Stepwise redesign of an antibody Fv against ribosomal protein uL24

The target is large ribosomal subunit protein uL24 from a candidate-phyla bacterium, and the chemical problem is a surface crowded with positive charge. Lysines ring the site and an arginine sits at one edge, but between them lie small greasy patches and bare glycine backbone. A binder has to answer the charge and still fill the nonpolar ground. The structures and the binding outcomes in these notes all come from a computer model's evaluation of the interface; nothing here has been measured.

Target sequence: MFTVIKNTNLKKGDNVAVLAGKDKGKTGKVISVDRKTMRVTVEAINMHTRFEKKHTGKPGQKISFPAPMSASKLILVCPNCAKGTRIGHQILENGKKQRICKKCKKAI

Starting heavy and light chains: VH: QVQLQQSAAELARPGASVKMSCKASGYTSNFYFMHWIKQRPGQGLEWIGYIFPYLDYTEYNQKFRDKTTLTADKSSSTAYMQLSSLTSEDSAVYYCAREGSAGHAHLYWGQGTLVTVSA VL: QAVVTQESALTTSPGETVTLTCRSSTGAITAGNYPNWVQEKPDHLFTGLIGGTSNRLPGVPARFSGSLIGDKAALTITGAQTEDEAIYFCALDISGQLVFGGGTKLTVL

This is the structural model for those sequences.
Amino acid sequence: MFTVIKNTNLKKGDNVAVLAGKDKGKTGKVISVDRKTMRVTVEAINMHTRFEKKHTGKPGQKISFPAPMSASKLILVCPNCAKGTRIGHQILENGKKQRICKKCKKAI
Amino acid sequence: QVQLQQSAAELARPGASVKMSCKASGYTSNFYFMHWIKQRPGQGLEWIGYIFPYLDYTEYNQKFRDKTTLTADKSSSTAYMQLSSLTSEDSAVYYCAREGSAGHAHLYWGQGTLVTVSA
Amino acid sequence: QAVVTQESALTTSPGETVTLTCRSSTGAITAGNYPNWVQEKPDHLFTGLIGGTSNRLPGVPARFSGSLIGDKAALTITGAQTEDEAIYFCALDISGQLVFGGGTKLTVL
Repeated sequence: MFTVIKNTNLKKGDNVAVLAGKDKGKTGKVISVDRKTMRVTVEAINMHTRFEKKHTGKPGQKISFPAPMSASKLILVCPNCAKGTRIGHQILENGKKQRICKKCKKAI
Repeated sequence: QVQLQQSAAELARPGASVKMSCKASGYTSNFYFMHWIKQRPGQGLEWIGYIFPYLDYTEYNQKFRDKTTLTADKSSSTAYMQLSSLTSEDSAVYYCAREGSAGHAHLYWGQGTLVTVSA
Repeated sequence: QAVVTQESALTTSPGETVTLTCRSSTGAITAGNYPNWVQEKPDHLFTGLIGGTSNRLPGVPARFSGSLIGDKAALTITGAQTEDEAIYFCALDISGQLVFGGGTKLTVL
């Protein structure tokens, strides 16, 4: 068996929960997915800070932003049943692959 | 101030199933991870798995995946563990342990439930 | 198949400083393993001491401290007391699973 269902099946707009790290137990919306690094940026999760240098007419300021995190630390929150779930797939009649919730079996 | 009260000791026959409970009090929220841990006499601790009741999400140690079922009743702040197809190897004390705030990994332990499997 | 290893037994005296260690077969322990320390006293009484490397649980005496030392997690008891005689377990988050060490029996004479 060489097919593995991983959190890399996450898409922008998915609601996810954090299963490990400083944000364990929190939920958030996926902002972006980087499939080369298997990293995901989640709104309001894994927040880091940096200092934005002073510009003409503006004082320097502290900027908070969500940094990318490993997809392995995340689980999908199903939009239909509201439970944390692994992602399954089915092949539609047009040949396209569709994500399904392994708990409630509905399309995601 | 978190207190975990586990159900009474169980005496069971091989092949049967038992279901034990772990009720949280003092600070009741569905936003927690409840771990279950096995300790046989003279043995160390084995992690069975956890449940995150808020999302009805579970993770299991693979060794216990076919042996155990973790559930929770959010309205009563109670987590449950069911052991199936009991054998003498299942005779142990089973603990629930509530993981506190994210990032700190604090564990608050219940008093344990003794399971004795006797032919 | 991660294995977490602790000293099997240590002996100390009241007032002494003793350090218990915890090692992972998977490599150096980091903050991302969230080292956790728990005390077992007679009648299977488990009390959490430390979470996330160094964070004491509420009500845990200040003589208990947690740290990372080299590749290991460590529990230090500064000024050990006779009531500290117990078995101490470490637990690590390894690949999303909680793995316990074999426990260290601390004798205070």

Numbering runs sequentially along each chain as shown. In the starting model, heavy-chain Phe33 and Phe52 lie against target Gly25, with Phe33 also covering Lys24. Heavy-chain Leu55 sits on target Val77 and Gly84 and shares a backbone-to-backbone hydrogen bond with Gly84. Heavy-chain Tyr57 covers target Leu19, Ile75 and Gly84 and hydrogen-bonds to Arg86. Acids meet the charge: heavy-chain Asp56 pairs with target Lys83, Glu59 with Arg86, and Glu99 with Lys24. On the light chain, Tyr34 rests on target Gly21, and its side chain hydrogen-bonds to the backbone of Lys22. This design is the first incumbent.

It is phenylalanine in place of light-chain Tyr34, with asparagine in place of light-chain Asp93, whose consequences for binding are reported here: predicted binding worsens by a large margin. In the incumbent, Tyr34 holds target Gly21 and the Lys22 backbone, while Asp93 only grazes Ala20. With both swaps the model finds no placement it trusts. Phenylalanine keeps the ring but has no hydroxyl to make the old hydrogen bond, which may contribute; the two swaps cannot be separated. The incumbent stays.

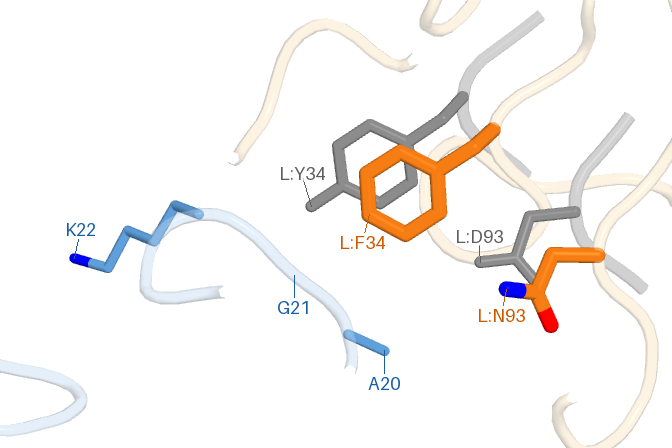
Close-up of phenylalanine in place of light-chain Tyr34 and asparagine in place of light-chain Asp93, with the old side chains gray, the new ones orange, and target Ala20, Gly21 and Lys22 blue. Each close-up shows one of several predicted models, with close polar atoms joined by dashes; only those that persist from model to model count as bonds in the text.

The predicted binding outcome for arginine in place of heavy-chain Gly103, arginine in place of light-chain Tyr34 and tyrosine in place of light-chain Asp93, with the incumbent as the point of comparison, is a large loss. Gly103 has only a slight contact with target Lys22 to begin with, and Asp93 a slight one with Ala20; Tyr34 has the most to lose. No dependable pose survives. Replacing Asp93 removes a negative charge from a lysine-rich neighborhood, a plausible part of the trouble. None of the three swaps is kept.

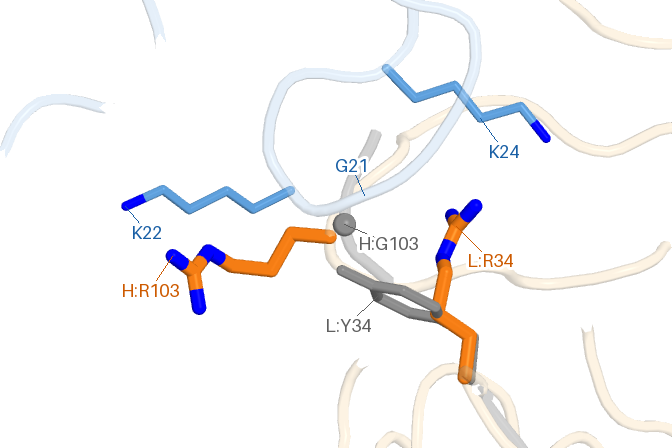
Close-up of arginine in place of light-chain Tyr34 and arginine in place of heavy-chain Gly103, near target Gly21, Lys22 and Lys24.

Glycine in place of heavy-chain Phe52, tyrosine in place of heavy-chain Leu55 and asparagine in place of heavy-chain Asp56 are together expected to weaken binding greatly. These neighbors cover target Gly25, then Val77 and Gly84, then Lys83, where Asp56 forms a salt bridge while its backbone hydrogen-bonds to Lys103. The variant's position on the target is no longer predicted with confidence. Asparagine is close to aspartate in size but carries no charge for Lys83, so the lost salt bridge probably matters, though the other two swaps may matter as much. The incumbent is unchanged.

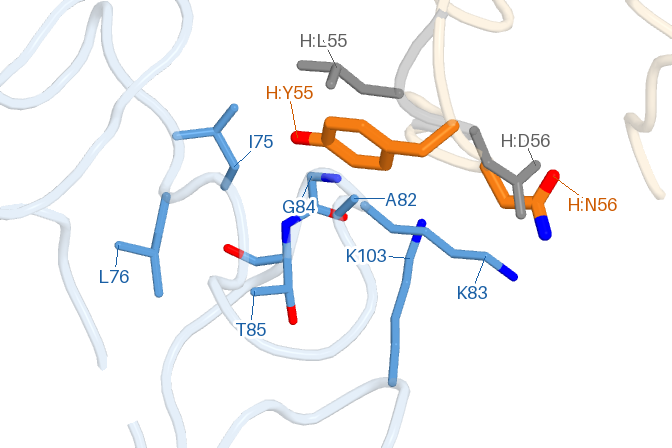
Close-up of tyrosine in place of heavy-chain Leu55 and asparagine in place of heavy-chain Asp56, laid onto the earlier design's pose, with target Lys83, Gly84 and Lys103 among the residues drawn.

It is asparagine in place of heavy-chain Tyr57, tyrosine in place of heavy-chain Ala102 and isoleucine in place of light-chain Tyr34 whose consequences for binding are reported here: predicted binding worsens by a large margin. Tyr57 covers target Leu19, Ile75 and Gly84 and reaches Arg86; Ala102 has only a light contact with Lys24; Tyr34 holds Gly21 and Lys22. The model cannot place the variant reliably. Asparagine is small and polar, likely a poor cover for Leu19 and Ile75. All three swaps are dropped.

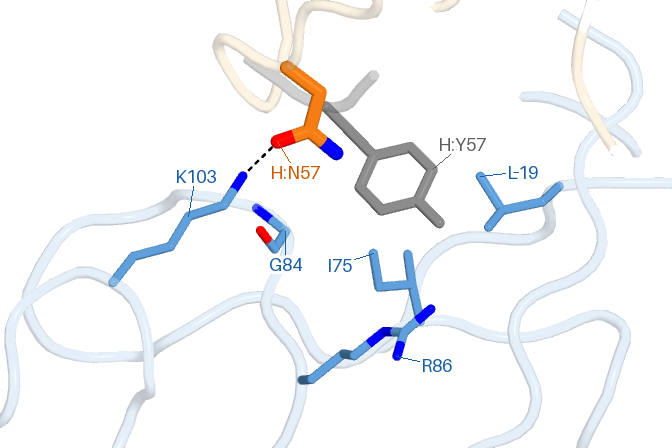
Close-up of asparagine in place of heavy-chain Tyr57, with target Leu19, Ile75, Gly84, Arg86 and Lys103 drawn.

The predicted binding outcome for tryptophan in place of heavy-chain Phe33, glycine in place of heavy-chain Leu55 and arginine in place of light-chain Tyr34, with the incumbent as the point of comparison, is again a large loss. Phe33 covers target Lys24 and Gly25, Leu55 covers Val77 and Gly84, and Tyr34 anchors the light chain at Gly21 and Lys22. Afterward no trustworthy pose remains. Glycine has no side chain to set against Val77, which may be one cause among three. The incumbent carries on as before.

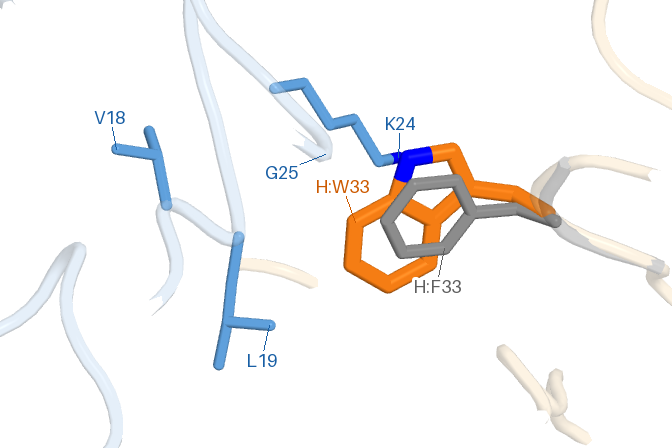
Close-up of tryptophan in place of heavy-chain Phe33, laid onto the earlier design's pose, with target Val18, Leu19, Lys24 and Gly25 drawn.

Methionine in place of heavy-chain Phe31 and tryptophan in place of heavy-chain Phe33 are expected to weaken binding greatly. Phe31 merely brushes target Gly25, while Phe33 lies firmly over Lys24 and Gly25. With the pair changed, the modelled placement becomes unreliable. Tryptophan is larger than phenylalanine and may be too bulky here, but methionine changes at the same time. Neither swap is retained.

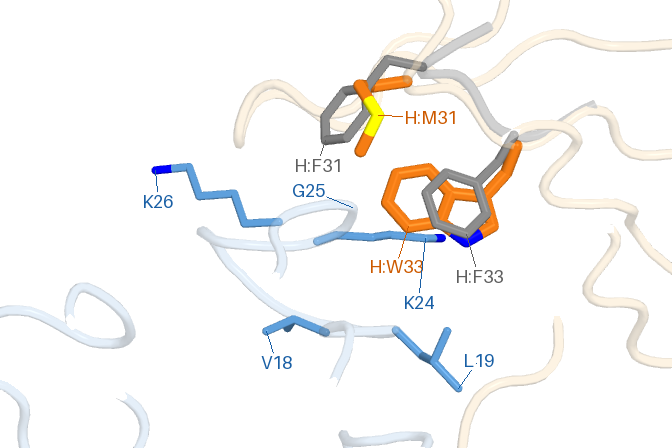
Close-up of tryptophan in place of heavy-chain Phe33 and methionine in place of heavy-chain Phe31, laid onto the earlier design's pose, with target Lys24 and Gly25 among the residues drawn.

It is isoleucine in place of heavy-chain Tyr57 and leucine in place of light-chain Asp93 whose consequences for binding are reported here: predicted binding worsens by a large margin. Tyr57 spans target Leu19, Ile75 and Gly84 and bonds to Arg86; Asp93 sits lightly by Ala20. The variant has no pose the model stands behind. Isoleucine is greasy but smaller than tyrosine and lacks its ring, so it may cover this patch incompletely. The loss of the acid at 93 is a rival explanation. The incumbent holds its place.

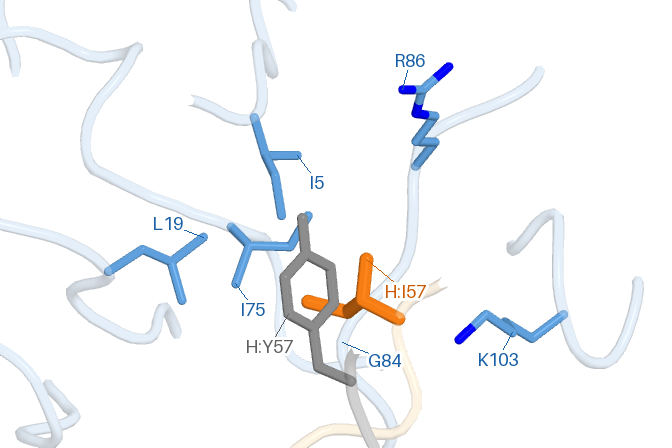
Close-up of isoleucine in place of heavy-chain Tyr57, with target Leu19, Ile75, Gly84 and Arg86 among the residues drawn.

The predicted binding outcome for tyrosine in place of heavy-chain Phe31 and tyrosine in place of heavy-chain Asp56, with the incumbent as the point of comparison, is a plain loss. This time the pose can be read. Tyr31 touches target Gly25 as lightly as Phe31 did. Tyr56 still lies against Lys83, and its backbone still hydrogen-bonds to Lys103, but the salt bridge to Lys83 is gone. An uncharged ring cannot replace that ionic pairing, the likeliest reason for the drop. Both swaps are set aside.

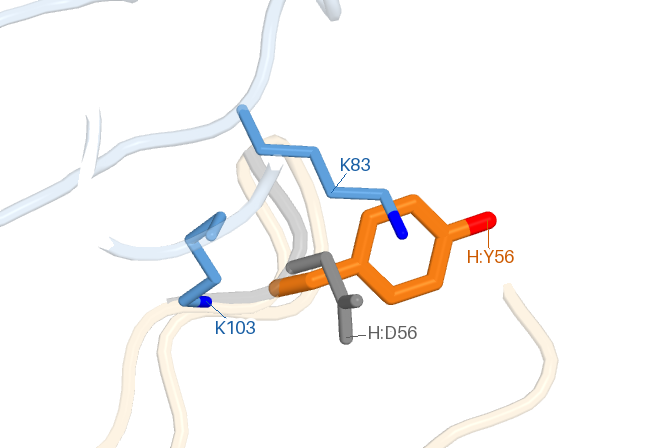
Close-up of tyrosine in place of heavy-chain Asp56, with target Lys83 and Lys103 drawn.

Aspartate in place of heavy-chain Leu55 and glutamine in place of light-chain Tyr34 are expected to weaken binding greatly. Leu55 gives target Val77 and Gly84 a nonpolar partner, and Tyr34 serves Gly21 and the Lys22 backbone. Neither new residue has a dependable position in the model. A charged aspartate is a poor match for greasy Val77, which may explain part of the loss. The incumbent is still the starting design.

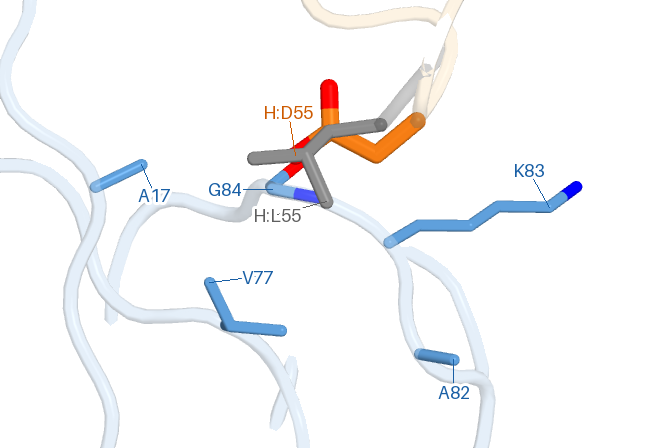
Close-up of aspartate in place of heavy-chain Leu55, laid onto the earlier design's pose, with target Val77, Lys83 and Gly84 among the residues drawn.

It is aspartate in place of light-chain Gly32 and leucine in place of light-chain Tyr34 whose consequences for binding are reported here: predicted binding improves plainly. Gly32 has no lasting contact beforehand. Asp32 now rests on target Gly21, its side chain hydrogen-bonds to the Lys22 backbone, and it forms a salt bridge with Lys73. Leu34 keeps the contact with Gly21 but not the tyrosine's hydrogen bond. Light-chain Asp93, itself unchanged, gains a salt bridge with Lys24. The added negative charge among lysines probably helps, though the pair was tested only together. Both swaps enter the incumbent.

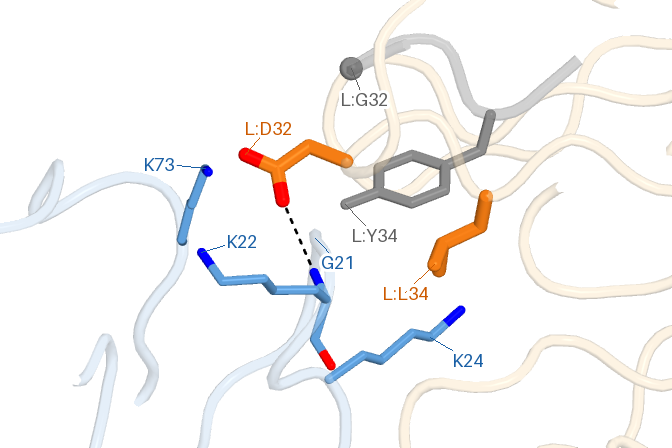
Close-up of leucine in place of light-chain Tyr34 and aspartate in place of light-chain Gly32, with target Gly21, Lys22, Lys24 and Lys73 drawn.

The predicted binding outcome for asparagine in place of heavy-chain Phe31, proline in place of heavy-chain Ser101 and lysine in place of heavy-chain Gly103, with the new incumbent as the point of comparison, is a plain gain. Few direct contacts account for it. Asn31 touches target Gly25 more lightly than Phe31 did, Pro101 meets nothing on the target, just as Ser101 did not, and Lys103 loses the faint contact Gly103 had with Lys22. What appears instead is heavy-chain Ala102, unchanged, resting against Lys22 and Lys24. The swaps may act indirectly through this loop, but which one matters is unresolved. All three are carried forward.

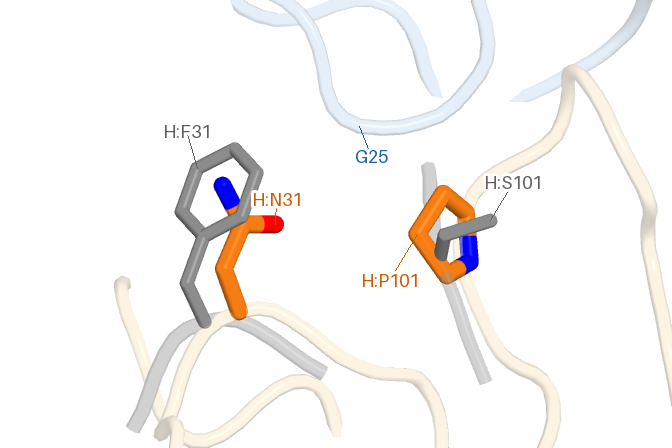
Close-up of asparagine in place of heavy-chain Phe31 and proline in place of heavy-chain Ser101, with target Gly25 drawn.

Histidine in place of heavy-chain Phe33, aspartate in place of heavy-chain Tyr57 and histidine in place of light-chain Ser95 are expected to weaken binding greatly. In the present incumbent Phe33 covers target Leu19 as well as Lys24 and Gly25, and Tyr57 covers Leu19, Ile75 and Gly84, now without its bond to Arg86. Ser95 only skims Ala20. The model loses confidence in the pose. Aspartate would set a charge against the greasy Leu19 and Ile75, a likely but unisolated contributor. The incumbent remains.

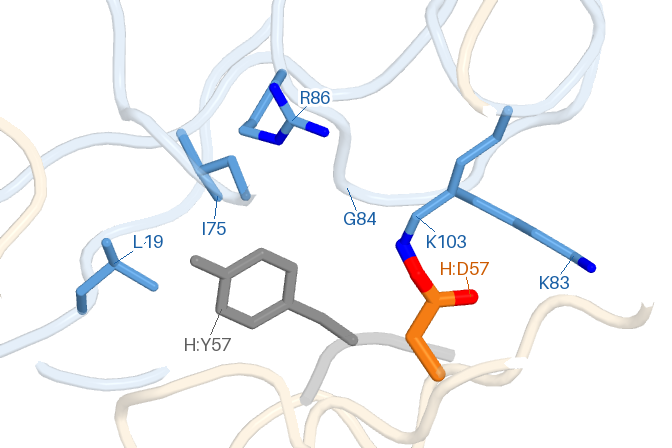
Close-up of aspartate in place of heavy-chain Tyr57, with target Leu19, Ile75, Gly84 and Arg86 among the residues drawn.

It is glycine in place of heavy-chain Ala102 and asparagine in place of light-chain Ser95 whose consequences for binding are reported here: predicted binding holds about level. Gly102 gives up the contact with target Lys22 and Lys24 but gains a backbone-to-backbone hydrogen bond with Lys24. Heavy-chain Lys103 makes a similar bond with Lys22, and Phe52 now reaches Leu19. Asn95 grazes Ala20 just as Ser95 did. The gains and losses seem to offset each other. With no clear advantage, the swaps are not adopted.

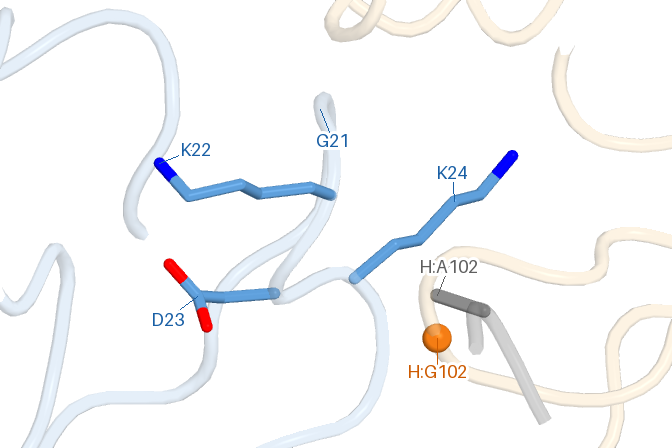
Close-up of glycine in place of heavy-chain Ala102, with target Gly21, Lys22, Asp23 and Lys24 drawn.

The predicted binding outcome for glycine in place of heavy-chain Ala102, arginine in place of heavy-chain His106 and asparagine in place of light-chain Ser95, with the incumbent as the point of comparison, is a wash. The backbone bonds from Gly102 to target Lys24 and from Lys103 to Lys22 appear again, Lys103 also leans on Lys22, and Phe52 again reaches Leu19. Against that, Phe33 lets go of Leu19. Position 106 meets no target residue before or after, which fits its small apparent effect. The incumbent is kept.

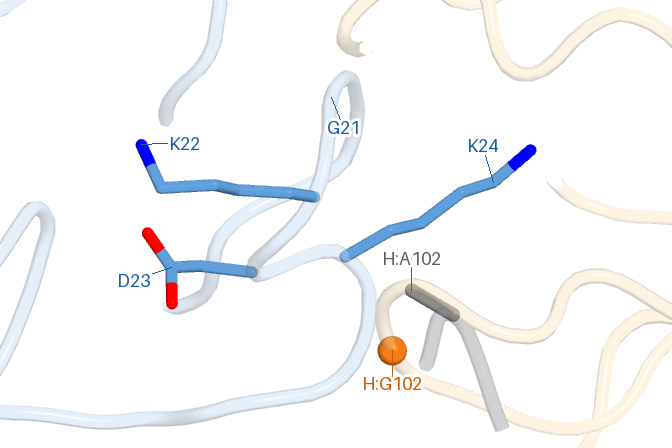
Close-up of glycine in place of heavy-chain Ala102, from the variant that also changes heavy-chain His106 and light-chain Ser95, with target Gly21, Lys22, Asp23 and Lys24 drawn.

Arginine in place of heavy-chain His106 and asparagine in place of light-chain Ser95 are expected to leave binding about as it is. Arg106 stays clear of the target, and Asn95 keeps the same faint contact with target Ala20. The one addition is light-chain Asp32 settling against Lys22. Neither swapped position does much at the interface, so little change is unsurprising. Neither swap is taken up.

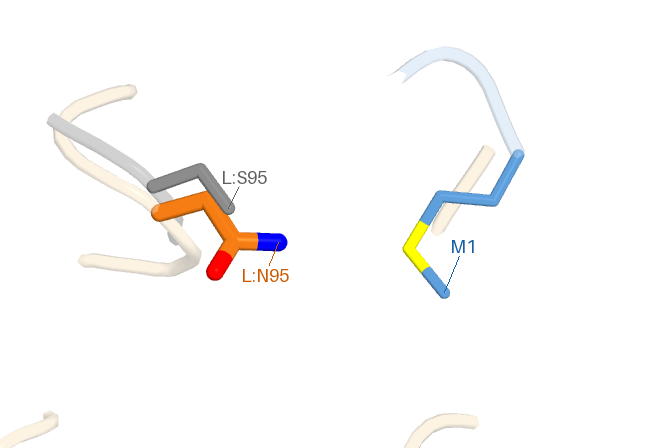
Close-up of asparagine in place of light-chain Ser95, with target Met1 drawn.

It is tyrosine in place of heavy-chain Phe33, phenylalanine in place of heavy-chain Tyr50 and aspartate in place of heavy-chain Glu59 whose consequences for binding are reported here: predicted binding worsens by a large margin. Tyr33 hydrogen-bonds to the backbone of target Val18 and stays on Lys24, but gives up Leu19 and Gly25. Phe50 loses a slight contact with Leu19, Asp59 a slight one with Arg86, and unchanged Leu55 comes away from Gly84. The new hydrogen bond apparently does not repay the lost nonpolar cover, though the shares of the three swaps are unknown. The incumbent stands.

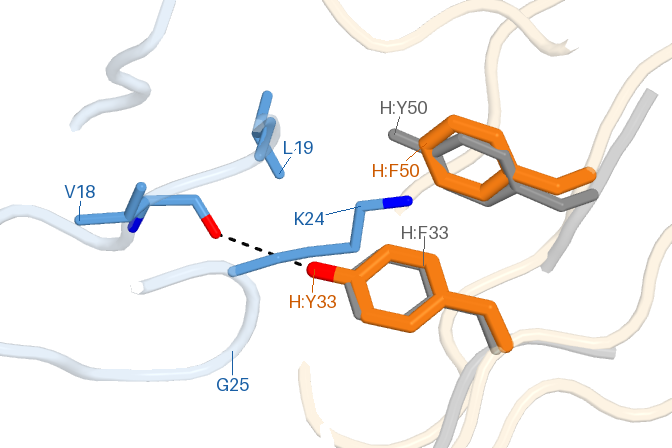
Close-up of tyrosine in place of heavy-chain Phe33 and phenylalanine in place of heavy-chain Tyr50, with target Val18, Leu19, Lys24 and Gly25 drawn.

The overall best is therefore the incumbent with light-chain Asp32 and Leu34 and heavy-chain Asn31, Pro101 and Lys103. Its predicted binding is far better than the starting design's, and its modelled interface is confident.

Final heavy and light chains: VH: QVQLQQSAAELARPGASVKMSCKASGYTSNNYFMHWIKQRPGQGLEWIGYIFPYLDYTEYNQKFRDKTTLTADKSSSTAYMQLSSLTSEDSAVYYCAREGPAKHAHLYWGQGTLVTVSA VL: QAVVTQESALTTSPGETVTLTCRSSTGAITADNLPNWVQEKPDHLFTGLIGGTSNRLPGVPARFSGSLIGDKAALTITGAQTEDEAIYFCALDISGQLVFGGGTKLTVL

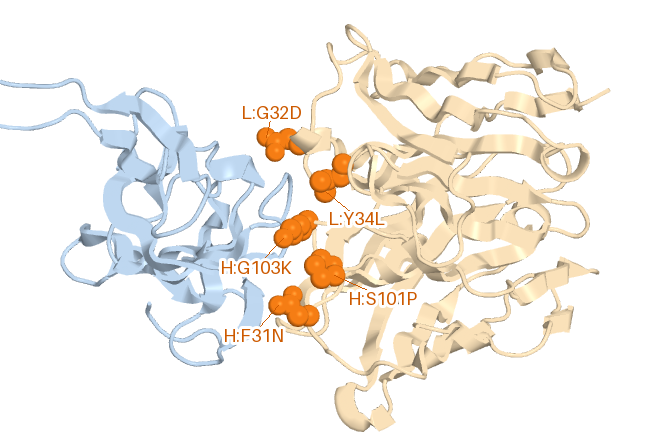
The whole final complex, with the target pale blue, the binder pale orange, and the side chains that differ from the start shown as orange spheres.

For this target, the predictions favor a nonpolar core with acids placed around it. At heavy-chain 33, phenylalanine is the residue to keep: tryptophan, histidine and tyrosine all coincide with large losses, always in company. Heavy-chain 57 favors tyrosine over asparagine, isoleucine or aspartate, with the same caveat, and its bond to target Arg86 seems dispensable, since the best design lacks it. Heavy-chain 55 favors leucine against Val77 and Gly84; tyrosine, glycine and aspartate all appear in losing combinations. Phe52, tested only once and in company, is best left alone.

For the charge, heavy-chain 56 favors aspartate facing Lys83, and light-chain 32 favors aspartate near Lys22 and Lys73. Light-chain Asp93 is worth keeping, as every variant without it is predicted to do much worse, though never alone. Heavy-chain Glu99 pairs with Lys24 but was never varied. Light-chain 34 accepts leucine alongside Asp32; without that aspartate, every replacement tried there sits in a losing set. Heavy-chain 106 and light-chain 95 look permissive for arginine and asparagine. What to avoid, on these predictions, is stripping acids from the lysines or putting small, polar or charged side chains where the greasy patches need cover.